Engineer: The target is an Hpt domain-containing protein from an unclassified Arthrobacter: MMHRGGQPRLIALGTLLDLSEQMGARTCRQYIGNYLSMWDGRFTRLVQAVEHQDFDAAMDVVLSIKISSHMAGAERLSALASQAQDLVAAYDLAGLRNMVQTIDRCGTETMSFLSASLDVEVSR

The starting binder is a nanobody, numbered sequentially along its chain: QVQLVESGGGLVQPGGSLRLSCAASGIILSDYIVGWYRQAPGKQRELVARSIVPTLLTYADSVKGRFTISRDNDKSTVYLQMNSLKPEDTAVYYCNIIGFDSYSDTLIESWGQGTQVTVSS

Modelled complex:
Amino acid sequence: MMHRGGQPRLIALGTLLDLSEQMGARTCRQYIGNYLSMWDGRFTRLVQAVEHQDFDAAMDVVLSIKISSHMAGAERLSALASQAQDLVAAYDLAGLRNMVQTIDRCGTETMSFLSASLDVEVSR
Amino acid sequence: QVQLVESGGGLVQPGGSLRLSCAASGIILSDYIVGWYRQAPGKQRELVARSIVPTLLTYADSVKGRFTISRDNDKSTVYLQMNSLKPEDTAVYYCNIIGFDSYSDTLIESWGQGTQVTVSS
């Protein structure tokens, strides 16, 4: 599946297939479950870093979101994190504040889709 | 235009088998999560089986070991093999697909019209 053209897909099913084939269905579900359980913490860290104008903390968490989302097949969230990475590097606080809202919506949609579709128990 | 057409329902005795088919047109099936749901009279629609990808499957506890979801992406068809049928499996069965259109940034969900399965004692 190509990610070129319009907007990246919310979830790349090919990535989930590859992950499941490499590690097995049970381990894949566990990996995604951990990914889901960490989202609230990651998003909270991002909001706090931006509110406190802590660009080092913002970079750390944006990279964490970018890499973990890419591995989970969450292509759109990963692409937004990549854009946020550029904004952090440019010290663009106004851009980051707008991006946080977009990441919130995309992240919520991503986690809801993965949780419902994969029937994965989150962190309990 | 996405269209889902179920077939294979009918009347069967307890212990019998049926195979449901769902022909999907207007999509590339490999880009979609596929599933079967059912709704008995007076009950909420419930998940029966889901195939996120061919190697990542989910089943309701009540059907594990008896039902098997599968798909043939090349023929754009989703299947549900139902064995050891019980009266409580009586319901309308619906095919479902969920996918993402990257150009419109839109989640596409579609349902078939349903096919009746009746398991009579």

Where does it sit?

Analyst: On a mostly helical surface. Its CDR2 meets target L13, L17, S20, R29 and S117, while CDR3 reaches target R9, L10, R76 and F113. Every structure and outcome here is a model's prediction, likely but unverified by measurement. Each variant is compared with the reference, the best design so far.

Engineer: I'm worried F100Y, S102E and L107R in CDR3 might wreck binding. Should I be?

Analyst: No, predicted binding improves greatly, making this the reference. E102 adds a salt bridge to target R76 and a hydrogen bond to the L10 backbone, plausibly suiting an arginine-rich patch that serine hardly reached. The ring at 100 trades target R9 and R76 for E109 and F113, keeping L10. R107 rests on target F113 as leucine did. The edits share the credit.

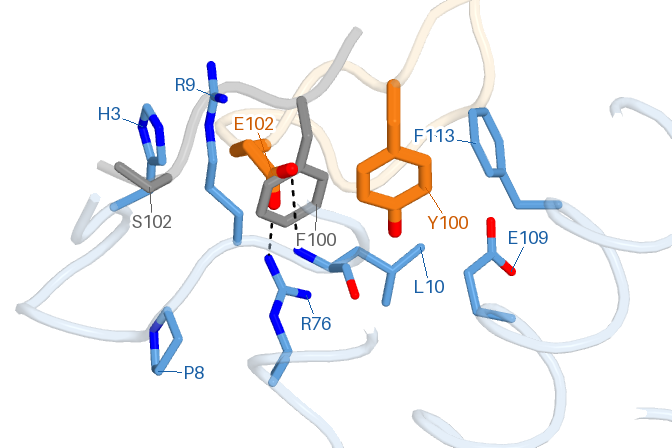
F100Y and S102E near target R9, L10, R76 and F113, with old side chains gray, new ones orange and target residues blue. Here and below, any dashes link polar atoms that lie close in one sampled model; the discussion ignores those that don't recur across predictions.

Engineer: How does I98F, also in CDR3, change affinity?

Analyst: The model raises it, and this becomes the reference. Isoleucine only grazed target F113 and S117, whereas phenylalanine packs against F113 and A116, probably because its larger ring spans the gap. That comes despite binder E102 losing its salt bridge.

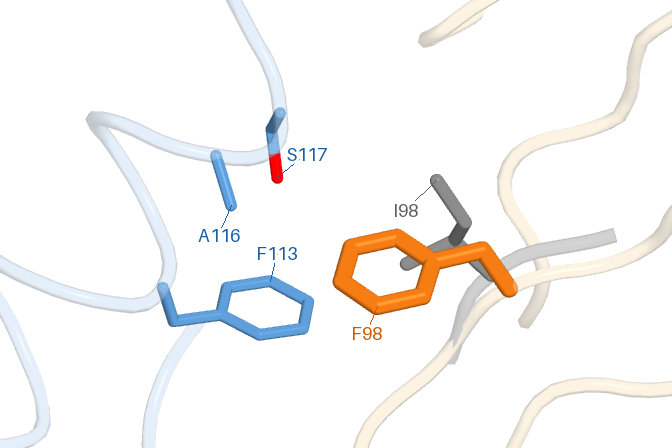
I98F beside target F113, A116 and S117.

Engineer: Do I33V and V34A in CDR1, with S104R in CDR3, make the binder stickier?

Analyst: Yes, stickier by prediction, so all three carry forward. V33 actually loosens contact with target L13, F113 and S117, and positions 34 and 104 make no lasting contact before or after. But binder F98 now reaches target S117, and E102 regains its bridge to target R76. The benefit may be indirect, through how the loops settle.

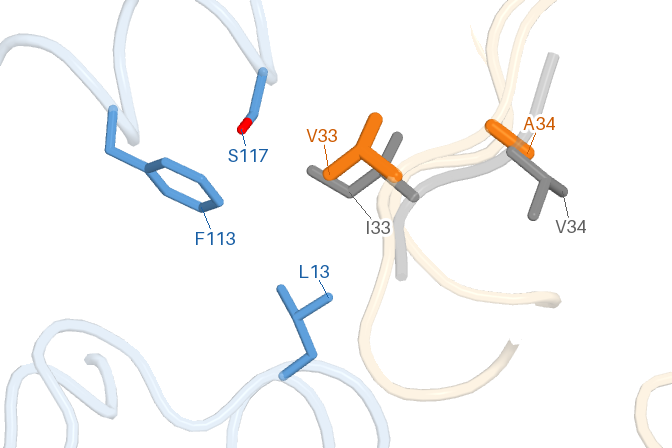
I33V and V34A, shown with target L13, F113 and S117.

Engineer: How would you describe the impact of T55S, F98I and Y100G?

Analyst: Strongly negative, most likely, so the reference stays. The model cannot place this variant reliably. Binder T55, in CDR2, lay against target L17 and hydrogen-bonded to S20, while both rings pressed on target F113. Shrinking all three plausibly removes too much nonpolar surface.

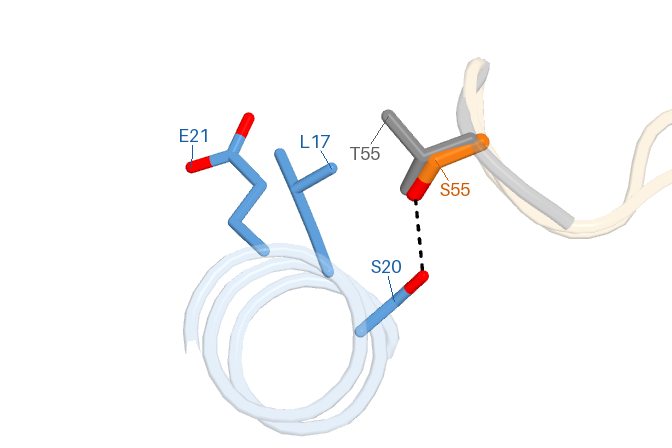
T55S near target L17, S20 and E21.

Engineer: Should I worry about A34V, T106S and R107L?

Analyst: Yes, binding is predicted to worsen. Positions 34 and 106 stay off the target, and L107 still touches target F113. However, binder Y100 slips off F113, and R50 loses its hydrogen bond to the target A116 backbone. The cause seems indirect, and no single edit can be blamed.

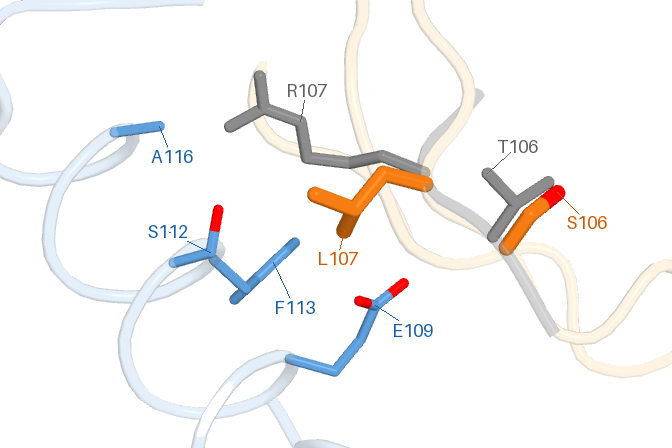
R107L and T106S with target E109, S112, F113 and A116.

Engineer: What do D31A and Y32R in CDR1, plus Y103M, do to affinity?

Analyst: They probably lower it. Alanine cannot keep the salt bridge from binder D31 to target R9, the likeliest cost. Positions 32 and 103 only brush target L13 and R4, respectively, with either side chain. Closer packing of binder V33 on L13 apparently doesn't compensate.

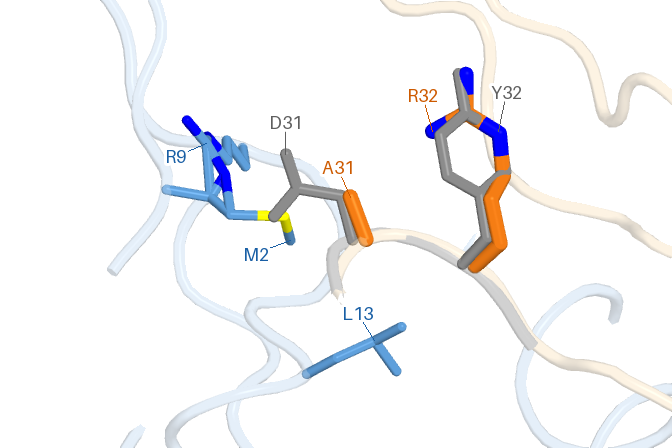
D31A and Y32R near target R9 and L13.

Engineer: Is it stickier with R50N, I52Q and T55N in CDR2?

Analyst: No, far less sticky in the model. The long R50 hydrogen-bonded to the backbone of target A116, S117 and D119, but asparagine reaches only S117. Q52 keeps its contacts with target S117 and L118, though it puts a polar group beside leucine. N55 still bonds to target S20 but loses L17 and its own backbone hydrogen bond. Together they seem to loosen the loop.

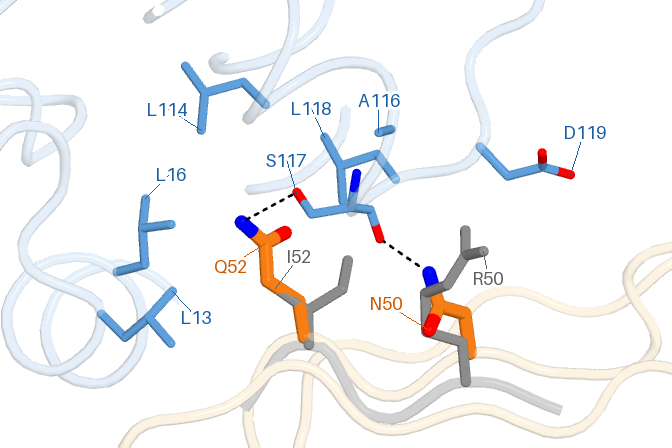
I52Q and R50N beside target A116, S117, L118 and D119.

Engineer: What is the impact of F98L, Y100W and Y103H?

Analyst: Negligible, most likely, and the reference holds. L98 keeps target F113 and A116 but not S117, and W100 covers target L10, E109 and F113 as tyrosine did. H103 gives up a marginal touch on target R4. Other bulky hydrophobic side chains seem acceptable here, though gains and losses could be cancelling.

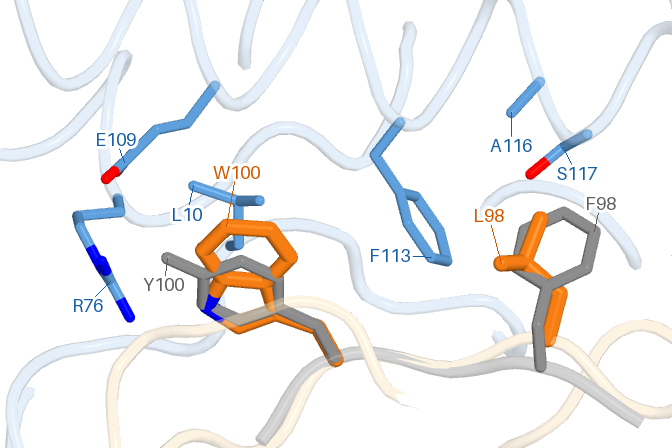
Y100W and F98L against target L10, E109, F113 and A116.

Engineer: Might D31E, Y32A and E102I wreck binding?

Analyst: Yes, it is predicted to worsen sharply. E31 preserves the bridge to target R9, and position 32 still skims target L13. I102 contacts target H3 and R9 but forfeits the R76 salt bridge and the hydrogen bond to the L10 backbone. Losing that carboxylate is the leading suspect.

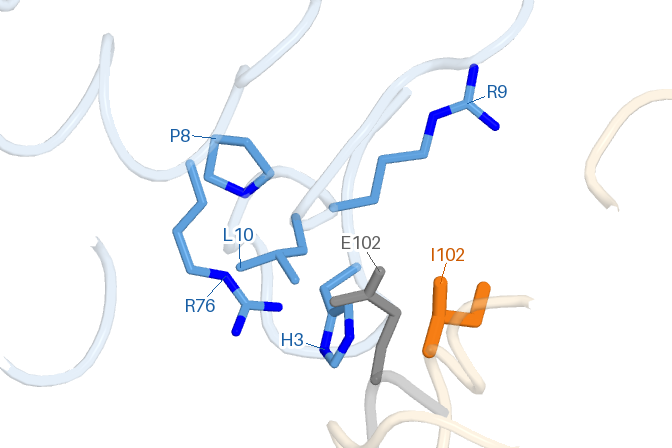
E102I among target H3, R9, L10 and R76.

Engineer: How does affinity respond to D31W, T55Y and Y100F?

Analyst: It probably falls steeply, and no dependable binding position emerges. Tryptophan removes the charge that paired with target R9, and tyrosine may be too large for threonine's place by target L17 and S20. This variant cannot tell us what Y100F contributes.

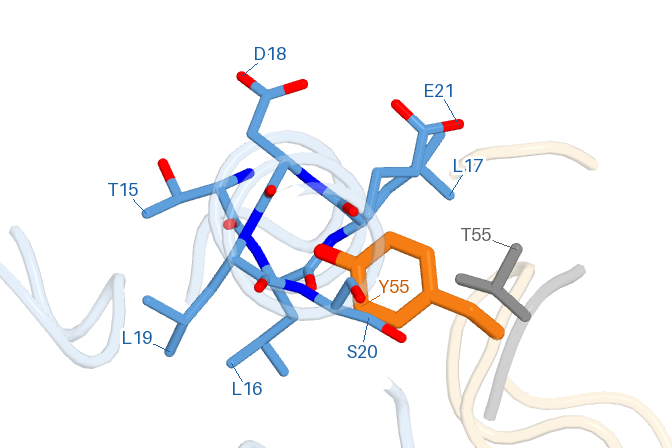
T55Y laid onto the reference's pose, near target L17, S20 and E21.

Engineer: Does Y100F alone make it stickier?

Analyst: No, it is predicted to be about equally sticky, so tyrosine stays. Phenylalanine packs against the same target residues, L10, E109 and F113. The hydroxyl appears dispensable, which points to D31W, T55Y or both in the previous variant.

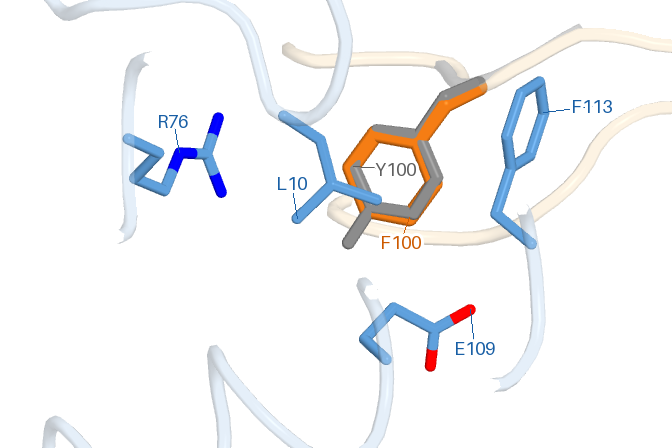
Y100F beside target L10, E109 and F113.

Engineer: How would you describe the effect of D31Q, R50H and P54L?

Analyst: Very negative, most likely, with the binder's placement left uncertain. Glutamine cannot form a salt bridge with target R9, and histidine probably lacks arginine's reach along the target backbone. Binder P54 scarcely touched target L17, but its rigidity may help shape CDR2.

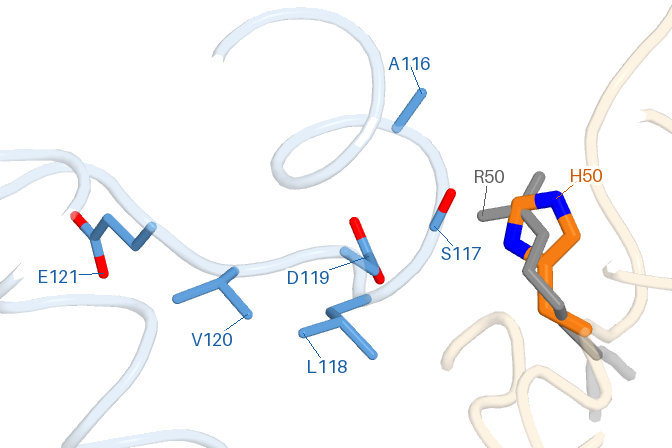
R50H near target A116, S117 and D119.

Engineer: I'm uneasy about D31R, L57F and G99N. Should I be?

Analyst: Yes, binding is predicted to deteriorate badly, and the model finds no convincing complex. D31R puts a positive charge where an acid paired with target R9. G99N adds bulk near target F113, possibly crowding CDR3. Binder L57 bonded to target R29 through its backbone, so that edit is harder to interpret.

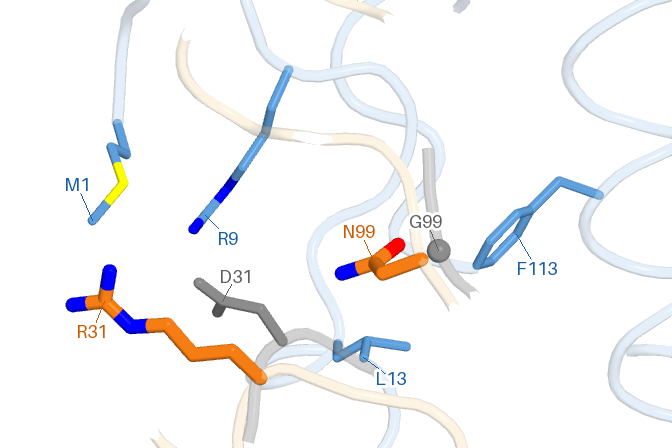
D31R and G99N with target R9, L13 and F113.

Engineer: How do V33I, T55S and R107K change affinity?

Analyst: They probably lower it. I33 restores packing on target L13, F113 and S117, and K107 keeps F113 while bonding to target S112. Yet S55, though still bonded to target S20, loses its backbone hydrogen bond and L17, suggesting threonine's methyl matters. Binder F98 also leaves target S117, perhaps displaced by I33.

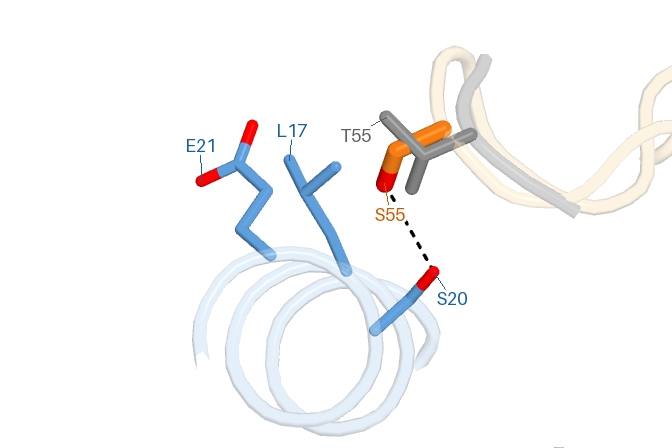
T55S beside target L17, S20 and E21.

Engineer: Do V53T, T55D and F98I make it stickier?

Analyst: No, predicted stickiness drops greatly, and the modelled position is unreliable. Binder V53 nestled among target L13, L16 and L17, an unfriendly setting for a hydroxyl. D55 would bring a negative charge near target L17 and E21, and I98 removes a ring from target F113. Any of these could contribute.

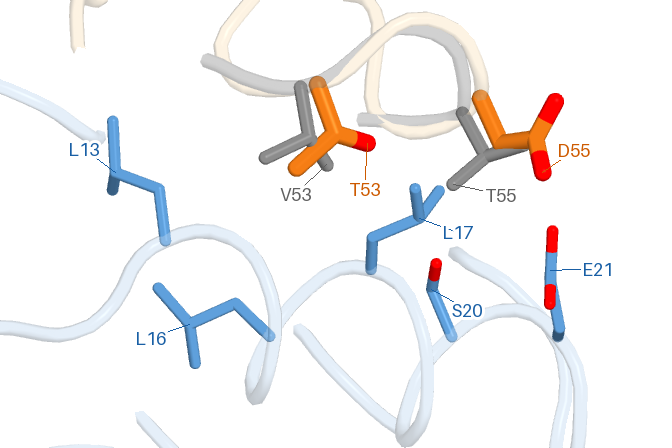
T55D and V53T near target L13, L16, L17, S20 and E21.

Engineer: What impact do T55H, F98S and R107W have?

Analyst: Heavily negative, most likely, with no trustworthy arrangement to inspect. Histidine may fit poorly by target L17 and S20, serine offers little to cover target F113, and tryptophan may crowd that same residue. These are inferences from the reference's contacts.

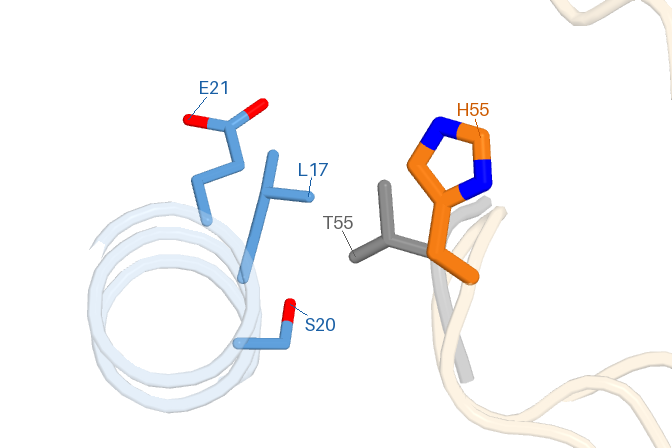
T55H with target L17, S20 and E21.

Engineer: Should I worry about F98I by itself?

Analyst: Yes, binding is predicted to worsen. Isoleucine only glances off target F113 and loses A116 and S117, while binder L56 leaves target C28. This supports the ring's value. The drop is smaller than in the combinations containing F98I, so their other edits probably hurt too.

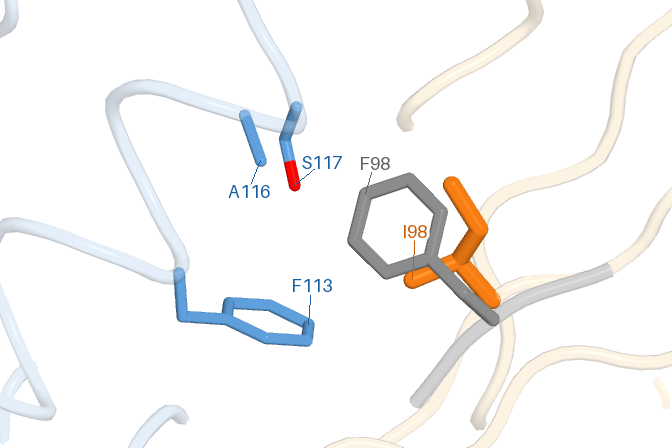
F98I beside target F113, A116 and S117.

Engineer: Which design comes out best?

Analyst: The reference carrying I33V, V34A, I98F, F100Y, S102E, S104R and L107R. It is predicted to bind far better than the start, with a confidently modelled interface: QVQLVESGGGLVQPGGSLRLSCAASGIILSDYVAGWYRQAPGKQRELVARSIVPTLLTYADSVKGRFTISRDNDKSTVYLQMNSLKPEDTAVYYCNIFGYDEYRDTRIESWGQGTQVTVSS

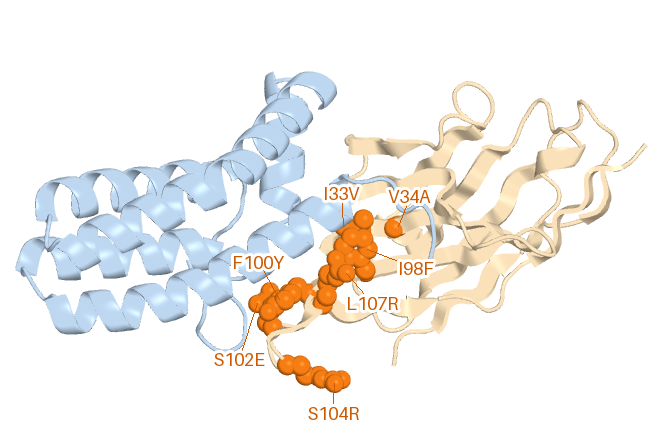
The whole final complex, with the target pale blue, the binder pale orange and side chains that differ from the start as orange spheres.

Engineer: So what does this target want from a binder?

Analyst: The predictions favor bulky hydrophobic side chains around target F113. Phenylalanine at binder position 98 has the cleanest evidence, beating isoleucine, and either tyrosine or phenylalanine serves at 100. They also favor acids facing the target's arginines, with binder D31 at R9, and E102 and D105 at R76.

In CDR2, they favor the long R50 reaching the target backbone, hydrophobic I52, V53 and L56 against the helices, and a compact T55 that both packs on target L17 and hydrogen-bonds to S20. Binder L57 and T58 add hydrogen bonds to target R29.

They argue against removing the acids at 31 or 102, shortening R50, replacing T55, or putting small residues at 98 and 100. Most of those warnings come from combined edits, so the blame on any one position remains an inference.